The target is the UPF0102 protein GXZ75_09325 from Clostridia.

Target sequence: MTFTRLATGKKGEDEAVKELLRRGYHIITRNYRCRFGEIDIIGEKNHQLVFIEVKTRTTLAFGLPQENVNYRKQTKIRRVAQMYLVETRQFHRDISFCVVAVQLNREGKIINIEVIEEAF

Starting minibinder: NLEEEAEALRERFKKLSPKIRKRYRELVDVFIDDIKEAARSGEPEYAREMIKKLEDALDELEKLQ

Structure prediction before any mutation:
Amino acid sequence: MTFTRLATGKKGEDEAVKELLRRGYHIITRNYRCRFGEIDIIGEKNHQLVFIEVKTRTTLAFGLPQENVNYRKQTKIRRVAQMYLVETRQFHRDISFCVVAVQLNREGKIINIEVIEEAF
Amino acid sequence: NLEEEAEALRERFKKLSPKIRKRYRELVDVFIDDIKEAARSGEPEYAREMIKKLEDALDELEKLQ
Repeated sequence: MTFTRLATGKKGEDEAVKELLRRGYHIITRNYRCRFGEIDIIGEKNHQLVFIEVKTRTTLAFGLPQENVNYRKQTKIRRVAQMYLVETRQFHRDISFCVVAVQLNREGKIINIEVIEEAF
Repeated sequence: NLEEEAEALRERFKKLSPKIRKRYRELVDVFIDDIKEAARSGEPEYAREMIKKLEDALDELEKLQ
């Protein structure tokens, strides 16, 4: 494997940002954290705040990058999103949750990228 | 005491509209539980910080209904 796990995750997130921009998203912030957890990307499209989880895998790892976000992770993401709304005082905004599944080869090239809007 | 203050905030939340209660109930429950645990475990300054954050949130939510 030509990438470390941390480098693979960072590359996947960078590629997710590029794809989101191509699809007309505005990126507000990355790696938002609070006591309840973290969200990889917060963006905006069509007047919605969009909370985005990035899932990245290399070809050598078994498991598909489009795996669903399990219920516990969904709950955590919802709680972090609500904290973001508290801290930014945007309680009135429409929100949605998106998953970006990125698959890279050993050289860090994108094999597949899928954007799952309104994923949960 | 801090736990009583936390429960008072829960009661304040319960008076909000059904739409707001549905959207924010889980967050408020998590805040209340965290405050009570902090109070019981000797972290009163953290508990006070979280009380203030929840108070500020309730102030804003009341404006929306």

All structures and binding effects here are computed estimates that would need to be confirmed by experiment.

The first mutant carries E60R, in the binder's third helix, and its predicted effect is negative. In the starting design, our initial reference, Glu60 rests against the target's Phe91. The mutant has no reliable bound model, but the target's Arg89 is nearby, so repulsion between positive charges is a plausible cause.

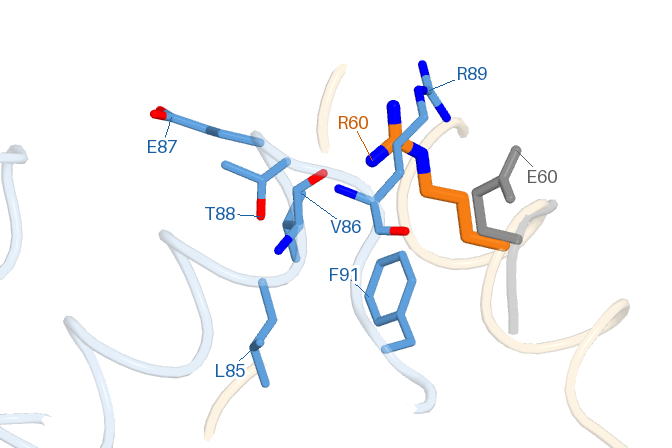
E60R laid onto the reference pose near the target's Arg89 and Phe91, with the old side chain gray, the new one orange and target residues blue. Each close-up shows one of several predicted models, with close polar atoms joined by dashes; a bond that most other predictions lack is treated as absent in the text.

With R23M, in the binder's second helix, the modelled interaction gets weaker. Arg23 only grazes the target's Phe91 and Arg93, and the methionine version cannot be placed with confidence. Such light contact does little to explain the result, although the replacement does remove a charge and a hydrogen-bond donor.

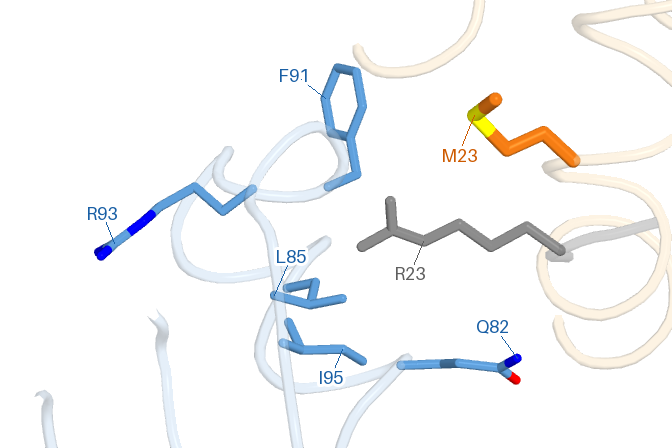
R23M beside the target's Gln82, Phe91 and Arg93.

D34E, also in the second helix, brings a predicted gain. Asp34 forms a salt bridge with the target's Arg35, whereas the longer glutamate lies against the target's Phe36. The binder's Leu27 also picks up contact with the target's Phe91. The extra methylene seems to offer better packing while preserving a negative charge beside an arginine-rich surface. This mutant becomes the reference.

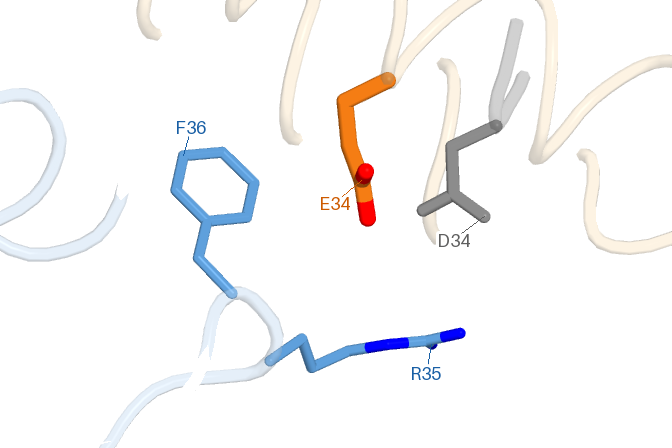
D34E with the target's Arg35 and Phe36.

Shortening two glutamates with E34D/E60D gives a predicted loss. Asp34 recovers the salt bridge to the target's Arg35 and still touches Phe36. Asp60 keeps the bridge that Glu60 makes to the target's Arg89 in the current reference, but loses contact with Phe91. Either replacement could be responsible, and salt bridges alone appear insufficient here.

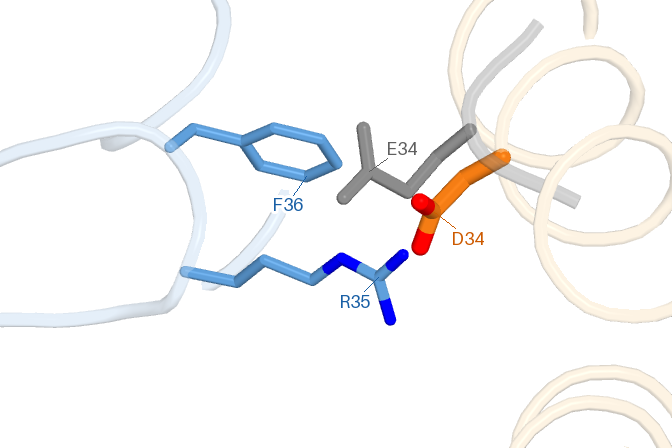
E34D with the target's Arg35 and Phe36.

R23Q is predicted to be damaging. In the reference, the binder's Arg23 hydrogen-bonds to the backbone of the target's Arg93, while Gln23 finds no lasting partner. Glutamine can donate hydrogen bonds too, but it is shorter and neutral, which probably makes it a poor match for this loop.

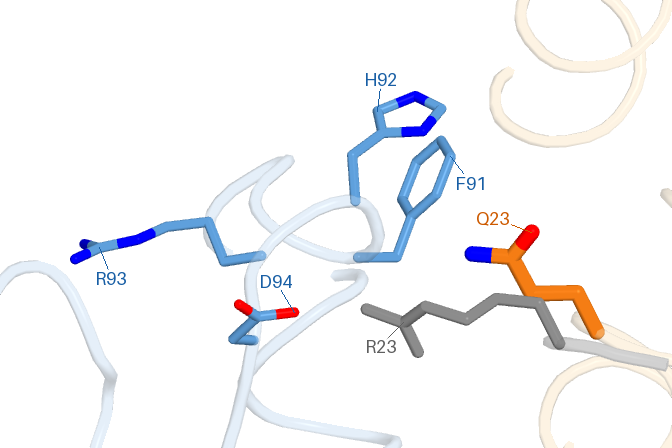
R23Q beside the target's loop from Phe91 to Asp94.

The modelled interaction weakens with Y24N/Y46L, which replaces a tyrosine in each of the binder's second and third helices. Tyr24 leans on the target's Phe91 and hydrogen-bonds to its backbone, while Asn24 hardly reaches it. Leu46 touches the target's Arg35, as Tyr46 does, but the binder's Glu43 loses its salt bridge to that arginine. The two replacements' effects cannot be separated here.

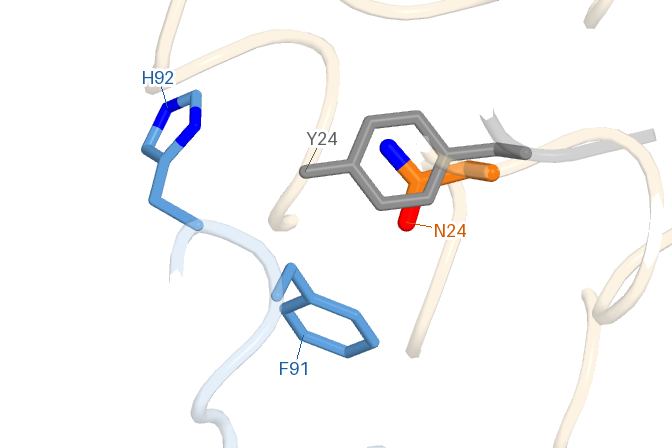
Y24N with the target's Phe91 and His92.

For Y46R, the predicted effect is strongly negative. The binder's Tyr46 lies against the target's Arg35, and an aromatic ring is a natural partner for a flat, positively charged guanidinium group. The mutant yields no trustworthy complex, possibly because it puts a second positive charge in the ring's place.

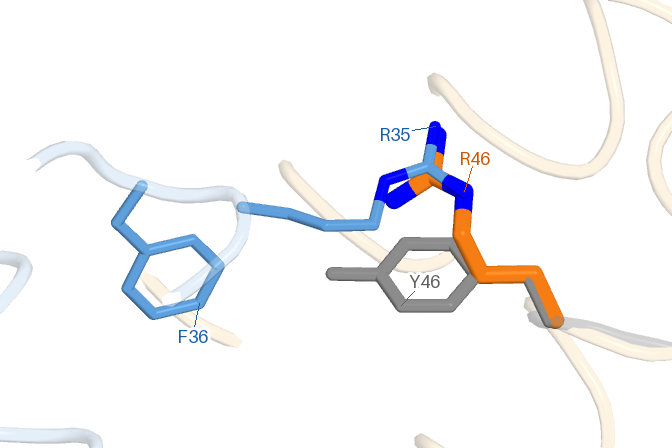
Y46R laid onto the reference pose beside the target's Arg35 and Phe36.

A large predicted loss comes with L27F/A57R. The binder's Leu27, in the second helix, sits against the target's Val86 and Phe91, and Ala57, in the third, also touches Phe91. No dependable binding arrangement emerges for the mutant. Both new side chains are bulkier and one is charged, so either might disrupt this hydrophobic cluster.

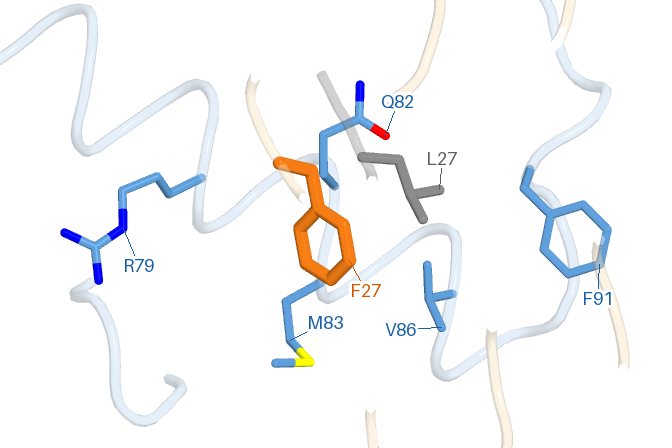
L27F among the target's Gln82, Met83, Val86 and Phe91.

Y24F is predicted to be advantageous. Removing the hydroxyl costs the hydrogen bond to the backbone of the target's Phe91, but the ring contact remains, and the binder's Arg23 now bonds to that backbone instead. The binder's Leu64 also gains contact with Phe91, and its Phe31 with the target's Phe36. The benefit may come from these neighbors settling in more closely. This mutant is the new reference.

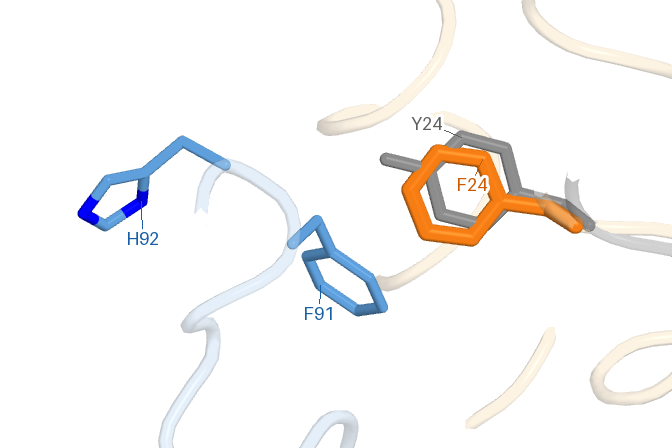
Y24F with the target's Phe91 and His92.

E60L makes the modelled interaction weaker. Leucine keeps the glutamate's contact with the target's Phe91 and also touches Arg89, but cannot pair with its charge. Meanwhile, the binder's Leu27 loses the target's Gln82, and its Leu64 loses Phe91. A more hydrophobic side chain at this position does not seem to improve the overall fit.

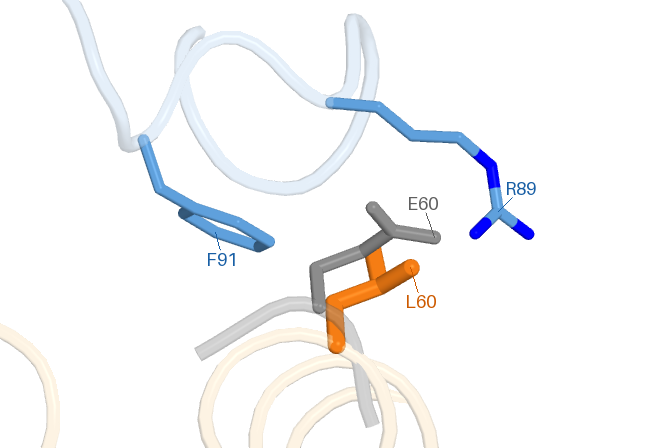
E60L with the target's Arg89 and Phe91.

Tried on the current reference, Y46R produces a large predicted loss. This time the model shows the binder's Arg46 close to the like charge of the target's Arg35, supporting the idea of repulsion. The disturbance spreads, with the binder's Leu27, Phe31 and Glu34 losing the target's Phe91, Val86 and Phe36, respectively.

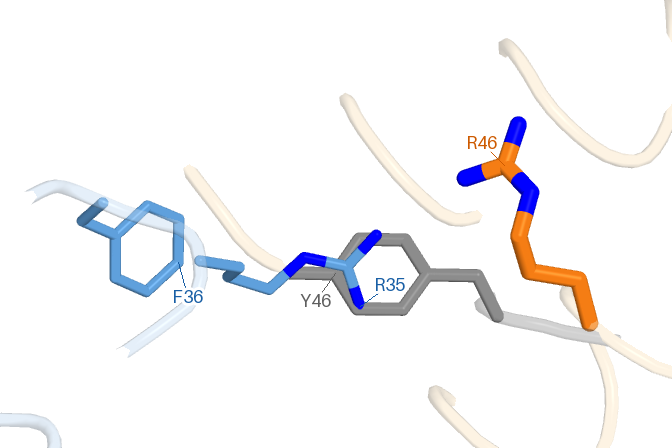
Y46R with the target's Arg35 and Phe36.

The predicted effect of L64A, near the end of the binder's third helix, is negative. Leu64 presses against the target's Phe91, whereas alanine only brushes His92. Several second-helix contacts also disappear, including the hydrogen bond from the binder's Arg23 to the Phe91 backbone. The leucine's bulk may help hold the binder in position around this ring.

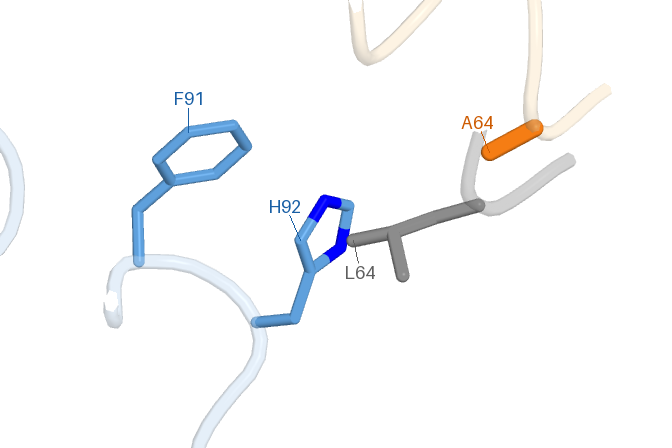
L64A with the target's Phe91 and His92.

Reversing a charge with R23E is predicted to be very damaging. In this reference, the binder's Arg23 hydrogen-bonds to the backbones of the target's Phe91 and Arg93 and forms a salt bridge with Asp94. The mutant has no convincing bound structure. Glutamate cannot donate those hydrogen bonds and would be expected to repel Asp94.

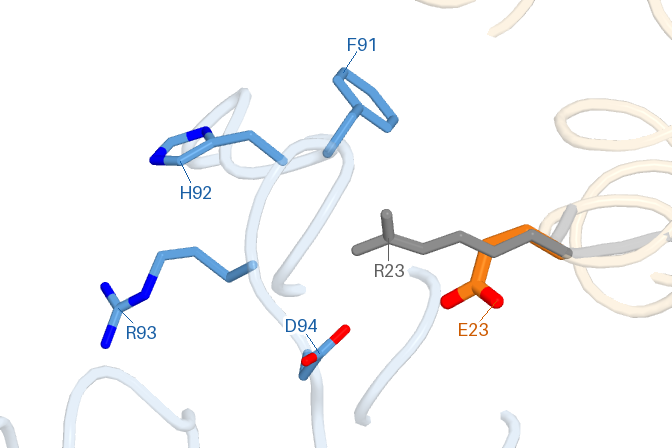
R23E laid onto the reference pose beside the target's loop from Phe91 to Asp94.

With Y46F, the modelled interaction gets much weaker. The ring still lies against the target's Arg35, but the binder's Arg23 loses its bond to the target's Phe91 backbone, and its Phe31 parts from the target's Phe36. The hydroxyl appears to matter, although the local contacts do not show why.

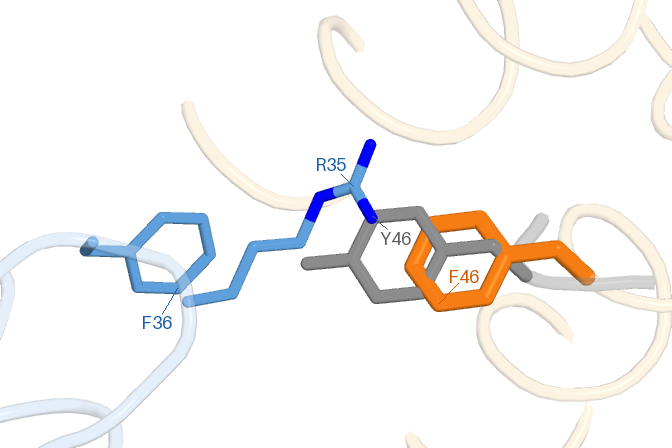
Y46F with the target's Arg35 and Phe36.

R23M, repeated on this reference, leads to a large predicted loss, and the complex cannot be modelled reliably. Methionine is long and flexible, but can replace neither the arginine's hydrogen bonds to the target's backbone nor its salt bridge to Asp94. Together with the glutamine and glutamate results, this suggests that the position needs arginine's charged tip as well as its reach.

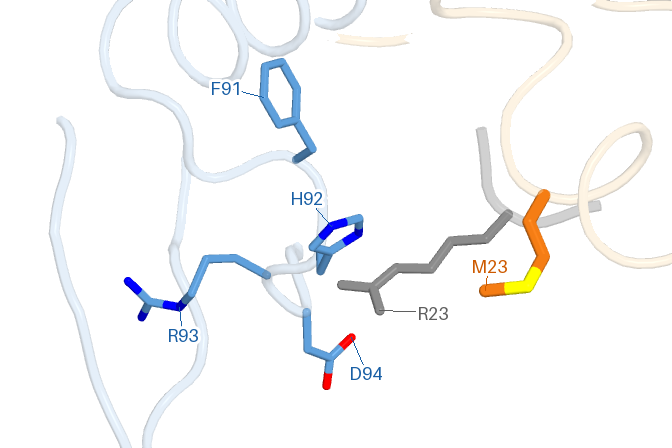
R23M beside the target's loop from Phe91 to Asp94.

F24N/L61I strengthens the modelled interaction. Asn24 has only a faint contact with the target's Phe91, while Ile61, in the binder's third helix, touches that ring as leucine did. The binder's Glu26 and Val30 gain contact with the target's Gln82, though Leu27 loses it, and Arg23 gives up its bonds to the target's Phe91 and Arg93 backbones. A small shift in seating may explain the gain, but neither replacement can be credited alone. Both are carried into the new reference.

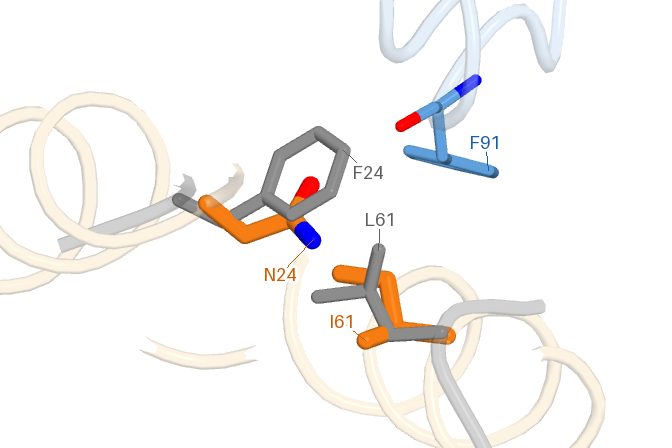
F24N and L61I around the target's Phe91.

E34F/E60L is predicted to be neutral. Phe34 spreads across the target's Phe36, Arg79 and Met83, giving up Glu34's salt bridge to Arg79, which the binder's Glu37 now engages. Leu60 keeps contact with the target's Phe91 but loses the bridge to Arg89, and the bridge from the binder's Arg23 to the target's Asp94 also goes. Added packing may roughly offset the lost charge pairs. The reference stays unchanged.

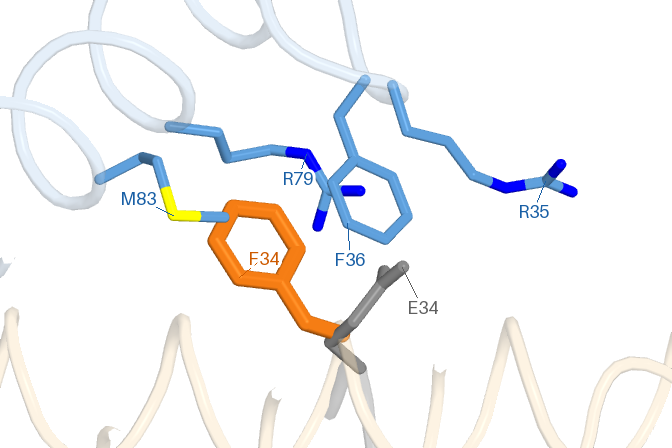
E34F with the target's Arg35, Phe36, Arg79 and Met83.

The best design overall is therefore Y24N/D34E/L61I relative to the start, with a large predicted gain and a confidently modelled interface.

Final sequence: NLEEEAEALRERFKKLSPKIRKRNRELVDVFIDEIKEAARSGEPEYAREMIKKLEDALDEIEKLQ

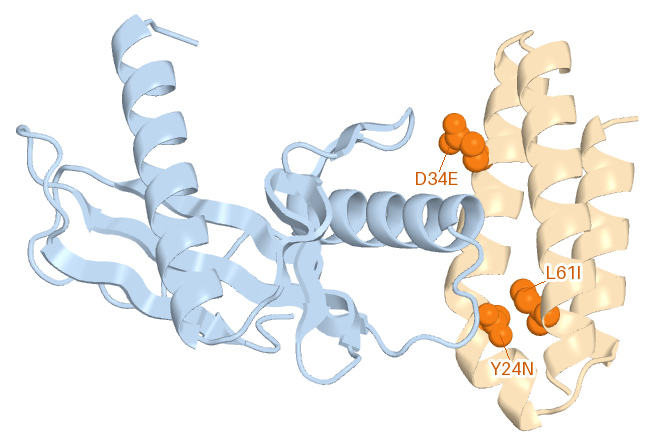
The final complex, with the target pale blue, the binder pale orange and side chains that differ from the start as orange spheres.

For this target, the predictions favor a hydrophobic core with well-matched charges around it. The binder's Leu27, Ala57, Ile61 and Leu64 surround the target's Phe91, while its Val30, Phe31 and Met50 cover the patch formed by the target's Phe36, Met83 and Val86. Side-chain size seems important around Phe91, since trimming Leu64 and enlarging positions 27 and 57 together both bring predicted losses. Binder position 24 does not need a ring, at least alongside Ile61.

At the edges, the models prefer arginine at binder position 23, where it finally pairs with the target's Asp94 and bonds to the His92 backbone, and tyrosine at 46, against the target's Arg35. Glutamates at binder positions 34, 43 and 60 meet the target's Arg79, Arg35 and Arg89, respectively, although Phe34 with Leu60 is predicted to do about as well. The predictions argue against positive charge at 46 or 60, shortening Glu34 to aspartate, removing the Tyr46 hydroxyl, and putting a neutral or acidic residue in place of Arg23.